The target is an archaeal peptidase C39-like domain-containing protein.

Target sequence: MPTIELEKYPKIAQMDPRNGCIPVNIENTLKYYTENNYCEAKLLFFFISREMRPNFDQAAPILNSLLSGFEFIFKGRNEFEASINNMVEYLKENIDNQIPVLVSFEAQGGAHIRTLIEYNDTELIFFDPGDCQLKRFNYQTDQFKNSLRIDYHTLVIKPRE

Starting binder sequence: QSPFYLILTLAHKLLKNKSEGIDTKEAKEKIEKVKDKEIKERYLEFLNALEEIAKIKDDKEVPKKVEESLEETFGNYEYVRKRLQ

All structures and outcomes here are computed by a structural model, so they are plausible predictions that no measurement has confirmed.

The binder's Phe74, in helix 4, rests against target Met15 and Ala41. What does p.Phe74Trp do?

Prediction: Computed affinity falls, and the starting design remains the running best. Tryptophan reaches the same partners, while the salt bridge from binder Glu67 to target Lys42 disappears. The larger ring may disturb its neighbors without adding useful packing.

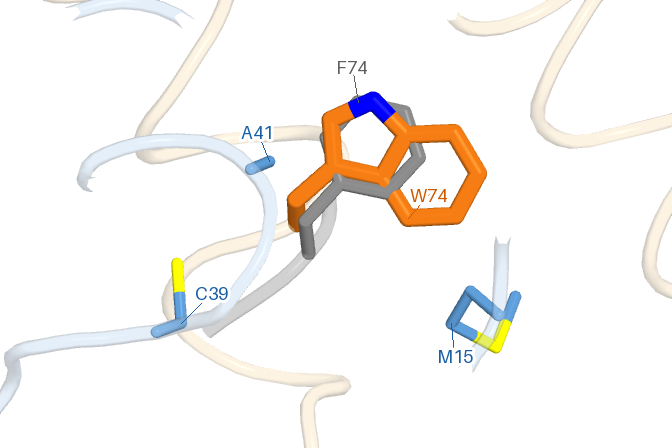
Close-up of p.Phe74Trp, with the old side chain gray, the new one orange, and target Met15, Cys39 and Ala41 blue. In every panel, a dashed line is a polar contact in that particular model; some don't hold up in repeat predictions, and the text doesn't count them.

Binder Ser2 hydrogen-bonds to target Asp16 and Asn19. In helix 1, Tyr5 lies against target Asn19 and Ile48, and His12 against Phe45 and Ser49; loop residue Asn76 has no stable partner. How does a variant with p.Ser2Tyr, p.Tyr5His, p.His12Leu and p.Asn76Tyr fare?

Prediction: It is strongly disfavored by the calculation. Tyr2 meets target Pro17, His5 only grazes Asp16 and Asn19, Leu12 touches Ile48 and Ser49, and Tyr76 stays unengaged. Lost hydrogen bonds and thinner packing at position 5 may both contribute.

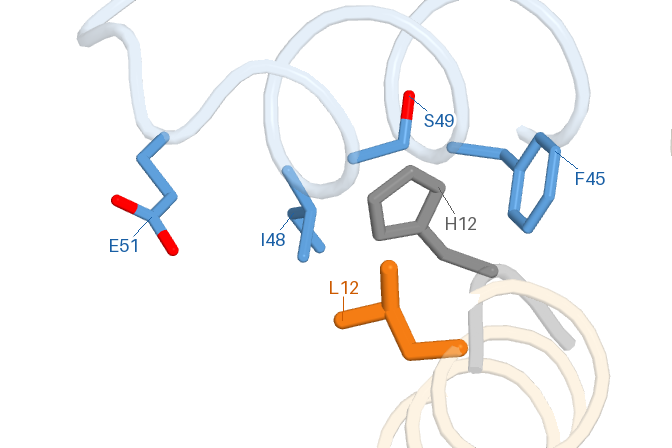
p.His12Leu beside target Phe45, Ile48, Ser49 and Glu51.

Binder Phe4, in helix 1, contacts target Met15, Asp16, Glu40, Ala41 and Leu44. Glu67 in helix 4 pairs with target Lys42, and loop residue Arg83 touches Cys132. What follows from p.Phe4Tyr, p.Glu67Met and p.Arg83Lys?

Prediction: Modelled affinity falls. Tyr4 adds a hydrogen bond to the backbone of target Ala41, Met67 trades the salt bridge for packing against Lys42 and Phase45's ring, and Lys83 loses contact. A buried hydroxyl may not repay the cost of shedding water, but the edits cannot be separated.

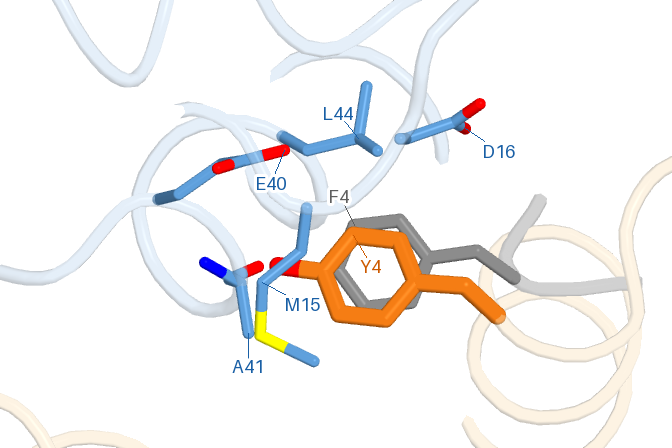
p.Phe4Tyr among target Met15, Asp16, Glu40, Ala41 and Leu44.

Binder His12 and Leu15 both touch target Phe45, while Tyr43 in helix 3 touches Met15. What is the effect of p.His12Tyr, p.Leu15Ile and p.Tyr43Ile?

Prediction: The combination is predicted to be highly damaging. Tyr12 hydrogen-bonds to target Glu51 and the Ser49 backbone, Ile15 keeps Phe45, and Ile43 loses Met15. The binder also shifts, and its Phe4 leaves target Glu40 and Ala41, so local gains may come at the expense of the overall fit.

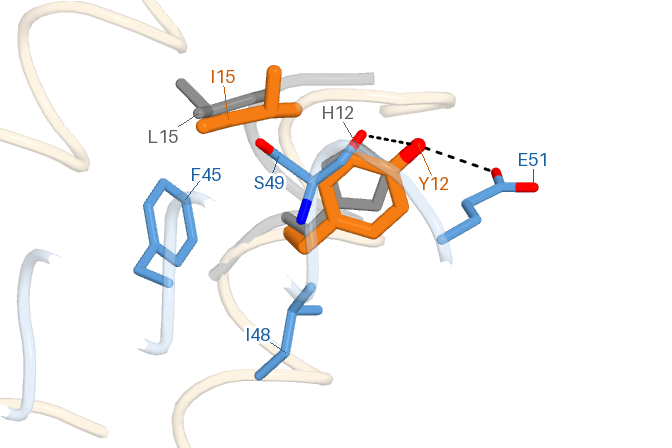
p.His12Tyr and p.Leu15Ile with target Phe45, Ile48, Ser49 and Glu51.

Binder Ala11, in helix 1, sits against target Phe45. How does p.Ala11Val perform?

Prediction: Expected affinity falls sharply, and the model cannot place the binder with confidence. Valine branches close to the backbone and suits helices less well than alanine, so it probably fits this spot poorly.

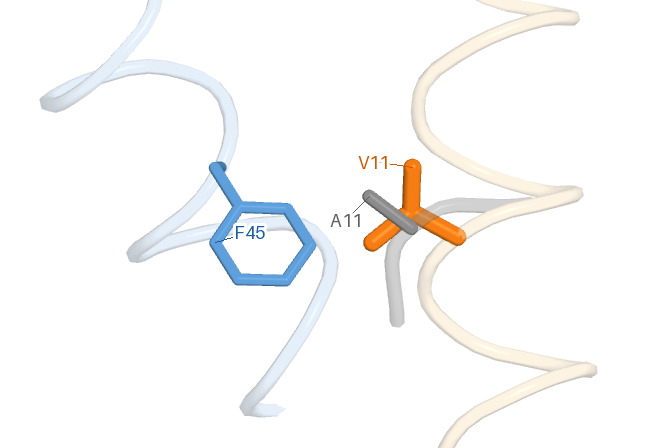
p.Ala11Val next to target Phe45.

Binder Tyr77, in the loop after helix 4, makes no lasting target contact. What happens with p.Tyr77Phe?

Prediction: The edit is predicted to be advantageous, and this variant becomes the running best. Phe77 packs against target Met15, although binder His12 loses Phe45. Without its hydroxyl, the ring probably settles more easily against the nonpolar methionine.

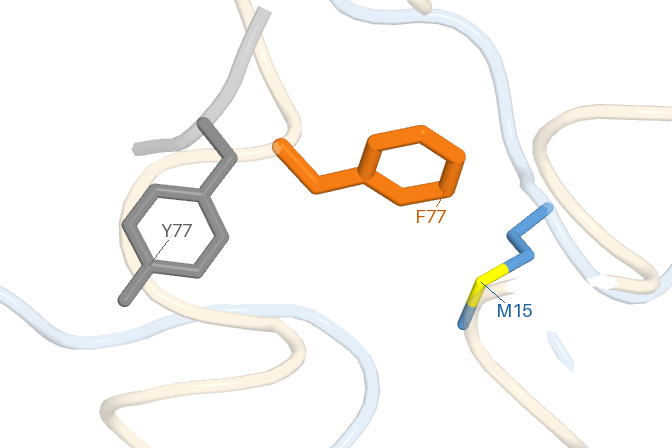
p.Tyr77Phe next to target Met15.

Binder Leu15 touches target Phe45, Glu71 in helix 4 bonds with Asn37 and Lys42, and Phe74 covers Met15 and Ala41. Where do p.Leu15His, p.Glu71Gln and p.Phe74Val lead?

Prediction: Predicted affinity falls a long way. His15 keeps target Phe45, but Gln71 only brushes its former partners, and Val74 touches Cys39 instead of Met15 and Ala41. Losing aromatic packing and a salt bridge together is a plausible cause.

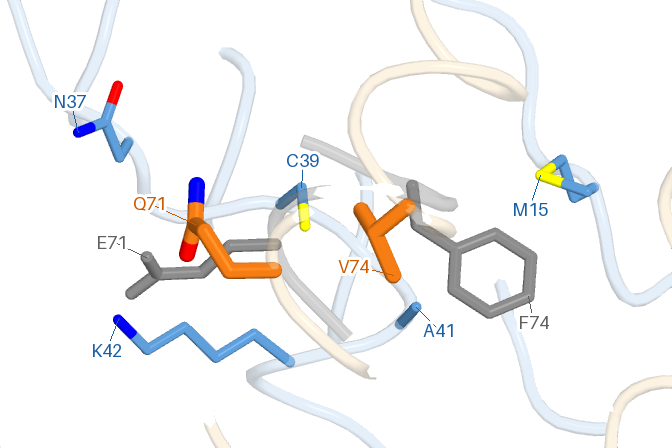
p.Phe74Val and p.Glu71Gln with target Met15, Asn37, Cys39, Ala41 and Lys42.

Binder Leu8, in helix 1, meets target Leu44, Phe45 and Ile48, and Val66 in helix 4 meets Phe45. At the binder's ends, Gln1 skims target Arg18 and Asn19, and Gln85 skims Lys11 and Cys132. How do p.Gln1Arg, p.Leu8Met, p.Val66Leu and p.Gln85Trp compare with the running best?

Prediction: The calculation disfavors them as a group. Met8 keeps the same partners, Arg1 and Leu66 lose contact, and Trp85 spreads over target Lys11, Phe127, Cys132, Gln133 and Leu134. Extra contact at a chain end may not offset poorer packing around Phe45.

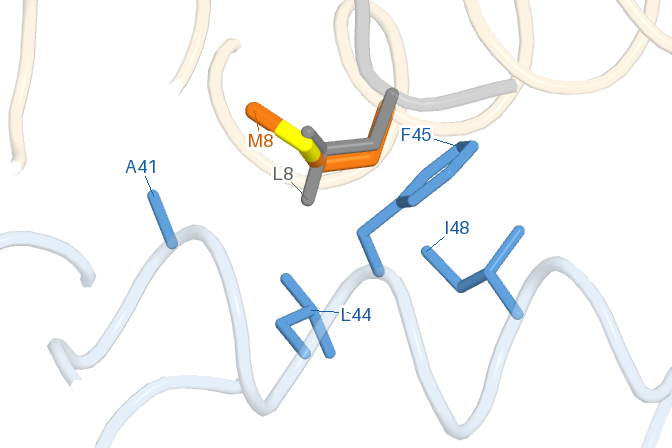
p.Leu8Met among target Ala41, Leu44, Phe45 and Ile48.

Binder Phe4 and, in helix 3, Ile39 both contact target Met15, with Phe4 also reaching Asp16, Glu40, Ala41 and Leu44. Loop residue Val80 has no regular partner. What comes of p.Phe4Leu, p.Ile39Leu and p.Val80Gln?

Prediction: Computed affinity rises, and all three edits pass into the running best. Leu4 retains target Met15, Glu40 and Ala41, Leu39 retains Met15, and Gln80 lightly touches Pro10 through Ala13. Binder Leu8 now reaches target Ala41, suggesting that a smaller residue 4 lets the helix seat better, though no edit is isolated.

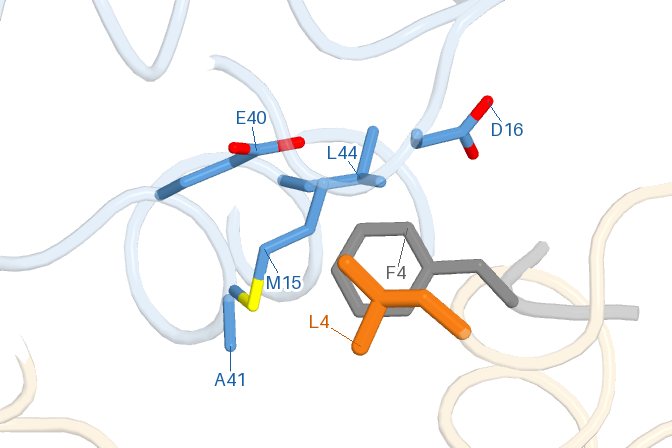
p.Phe4Leu among target Met15, Asp16, Glu40, Ala41 and Leu44.

Along binder helix 1, Tyr5 lies on target Asn19 and Ile48, Ala11 touches Phe45, and Lys16 forms a salt bridge with Glu51. What do p.Tyr5Gln, p.Ala11Val and p.Lys16Glu do together?

Prediction: The model finds them very damaging. Gln5 hydrogen-bonds to target Asn19 but gives up Ile48, Val11 still touches Phe45, and Glu16 puts a negative charge beside Glu51. Repulsion probably adds to the penalty seen for Val11 alone.

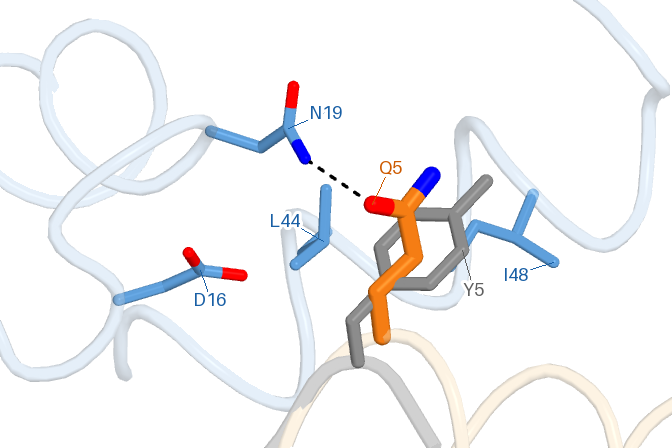
p.Tyr5Gln with target Asp16, Asn19, Leu44 and Ile48.

Binder Glu67 and Glu71 both form salt bridges with target Lys42, and Glu71 also touches Asn37. In the following loop, Glu78 touches target Ile12 and Arg81 touches Cys132. What results from p.Glu67His, p.Glu71Leu, p.Glu78Lys and p.Arg81Pro?

Prediction: This variant is favored by the calculation and becomes the running best. His67 packs against target Phe45, Leu71 against Asn37 and Lys42, and Lys78 against Pro10 and Ile12. Pro81 only grazes Ala13, while binder Gln80 gains a hydrogen bond to the target's Lys11 backbone. Packing may outweigh the lost salt bridges, and proline may steady the loop, but the credit belongs to the set.

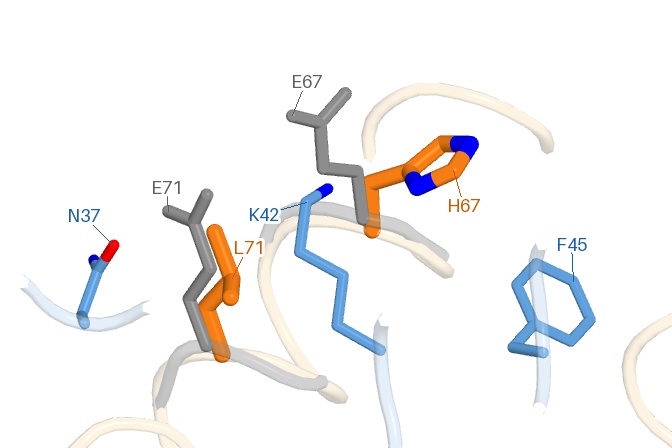
p.Glu71Leu and p.Glu67His with target Asn37, Lys42 and Phe45.

Binder Tyr43 now makes only glancing contact with target Met15. What does p.Tyr43Val change?

Prediction: The edit is predicted to be tolerated, with about the same affinity, and the running best keeps its tyrosine. Val43 has no stable target contact. Other binder residues cover Met15, which probably makes this ring dispensable.

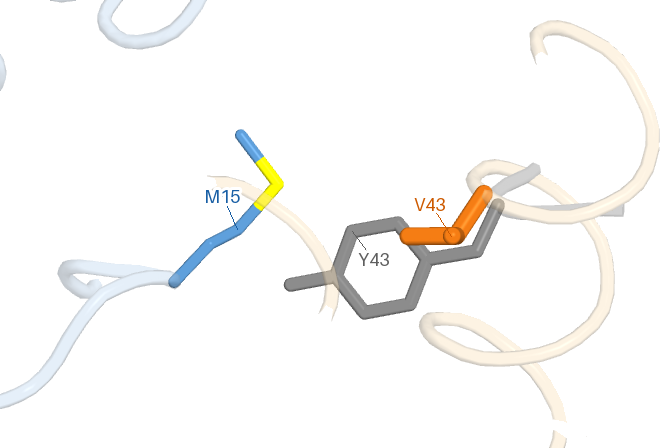
p.Tyr43Val near target Met15.

Binder Leu4 contacts target Met15, Glu40, Ala41 and Leu44. Ala11 meets target Phe45, Tyr43 grazes Met15, and Leu71 lies against Asn37 and Lys42. How does a variant carrying p.Leu4Ile, p.Ala11Val, p.Tyr43Val and p.Leu71Phe fare?

Prediction: Modelled affinity falls steeply, and no reliable placement emerges from which to read contacts. Val11 is the leading suspect, since it was damaging alone and Val43 was tolerated, but Ile4 and Phe71 may contribute.

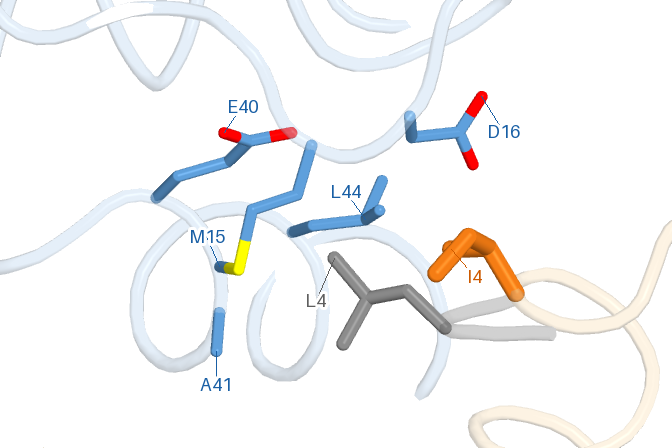
p.Leu4Ile, overlaid on the earlier design's pose, with target Met15, Asp16, Glu40, Ala41 and Leu44.

Binder loop residue Asn76 lightly touches target Lys31, Asn36 and Asn37. What is the effect of p.Asn76His?

Prediction: Expected affinity is essentially unchanged, and the running best stands. His76 packs against target Asn37, while binder Lys16 loses its salt bridge to target Glu51. The small gain and distant loss may cancel, or neither may matter much.

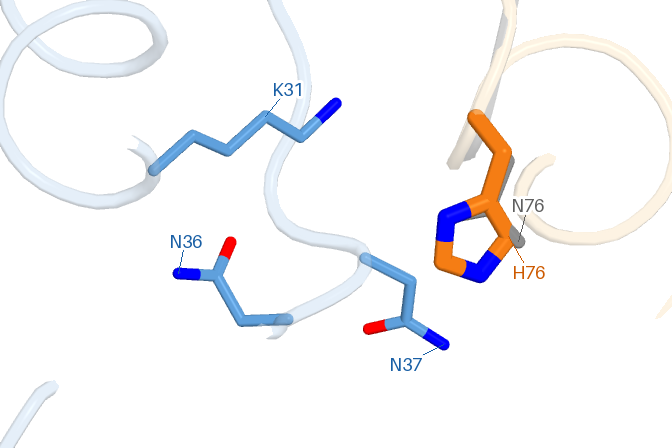
p.Asn76His with target Lys31, Asn36 and Asn37.

Binder Tyr5 contacts target Asn19 and Ile48, and Ala11 contacts Phe45. Leu70 in helix 4 covers target Ala41, Lys42 and Phe45, while Lys78 meets Pro10 and Ile12. What follows from p.Tyr5Asn, p.Ala11Asp, p.Leu70Met and p.Lys78Val?

Prediction: The calculation heavily disfavors the variant and leaves its position uncertain, so contacts cannot explain the result. Plausibly, Asp11 forces a charge against the nonpolar target Phe45, and Asn5 is too short to cover Ile48.

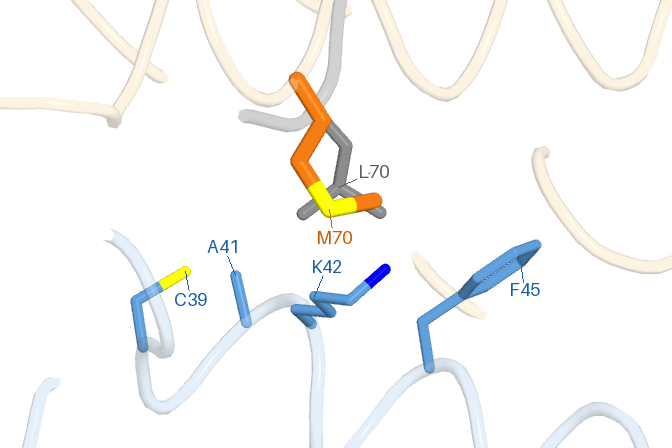
p.Leu70Met, overlaid on the earlier design's pose, with target Cys39, Ala41, Lys42 and Phe45.

The overall best design carries p.Phe4Leu, p.Ile39Leu, p.Glu67His, p.Glu71Leu, p.Tyr77Phe, p.Glu78Lys, p.Val80Gln and p.Arg81Pro. It is predicted to bind far better than the start, with a confidently modelled interface.

Final binder sequence: QSPLYLILTLAHKLLKNKSEGIDTKEAKEKIEKVKDKELKERYLEFLNALEEIAKIKDDKEVPKKVHESLLETFGNFKYQPKRLQ

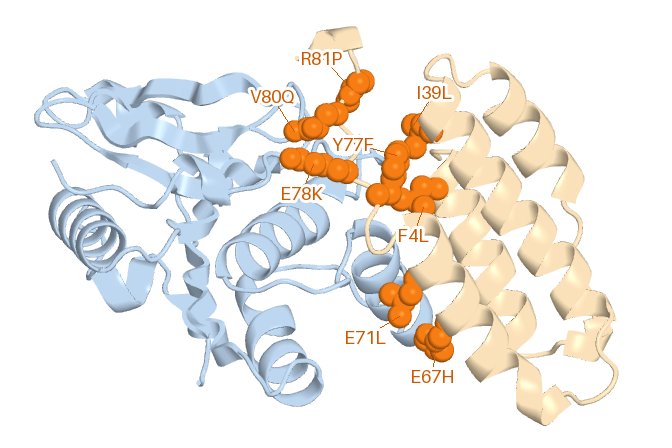
The whole final complex, with the target pale blue, the binder pale orange, and side chains that differ from the start as orange spheres.

The predictions favor a binder that covers two nonpolar patches on this target. Around target Phe45, Leu44 and Ile48, the favored binder arrangement is Leu8, Leu15, Val66, His67 and Leu70, with an aromatic Tyr5 and a small Ala11. Around target Met15 and Ala41, it is leucine at binder positions 4 and 39 and phenylalanine at 74 and 77; only Phe77 has its benefit shown by a single edit.

At the rim, binder Leu71 can pack against target Lys42 without a salt bridge, and binder residues 78 to 80 follow target Pro10 through Met15, aided by hydrogen bonds to the backbone. Binder positions 43 and 76 accept the single edits tried there.

The predictions argue against valine at binder position 11 and tryptophan at 74. Less directly, since these edits came in groups, they discourage a charge at 11, smaller polar residues at 5, valine at 74 and an acid facing target Glu51. They favor a close fit over added bulk or extra hydrogen bonds for their own sake.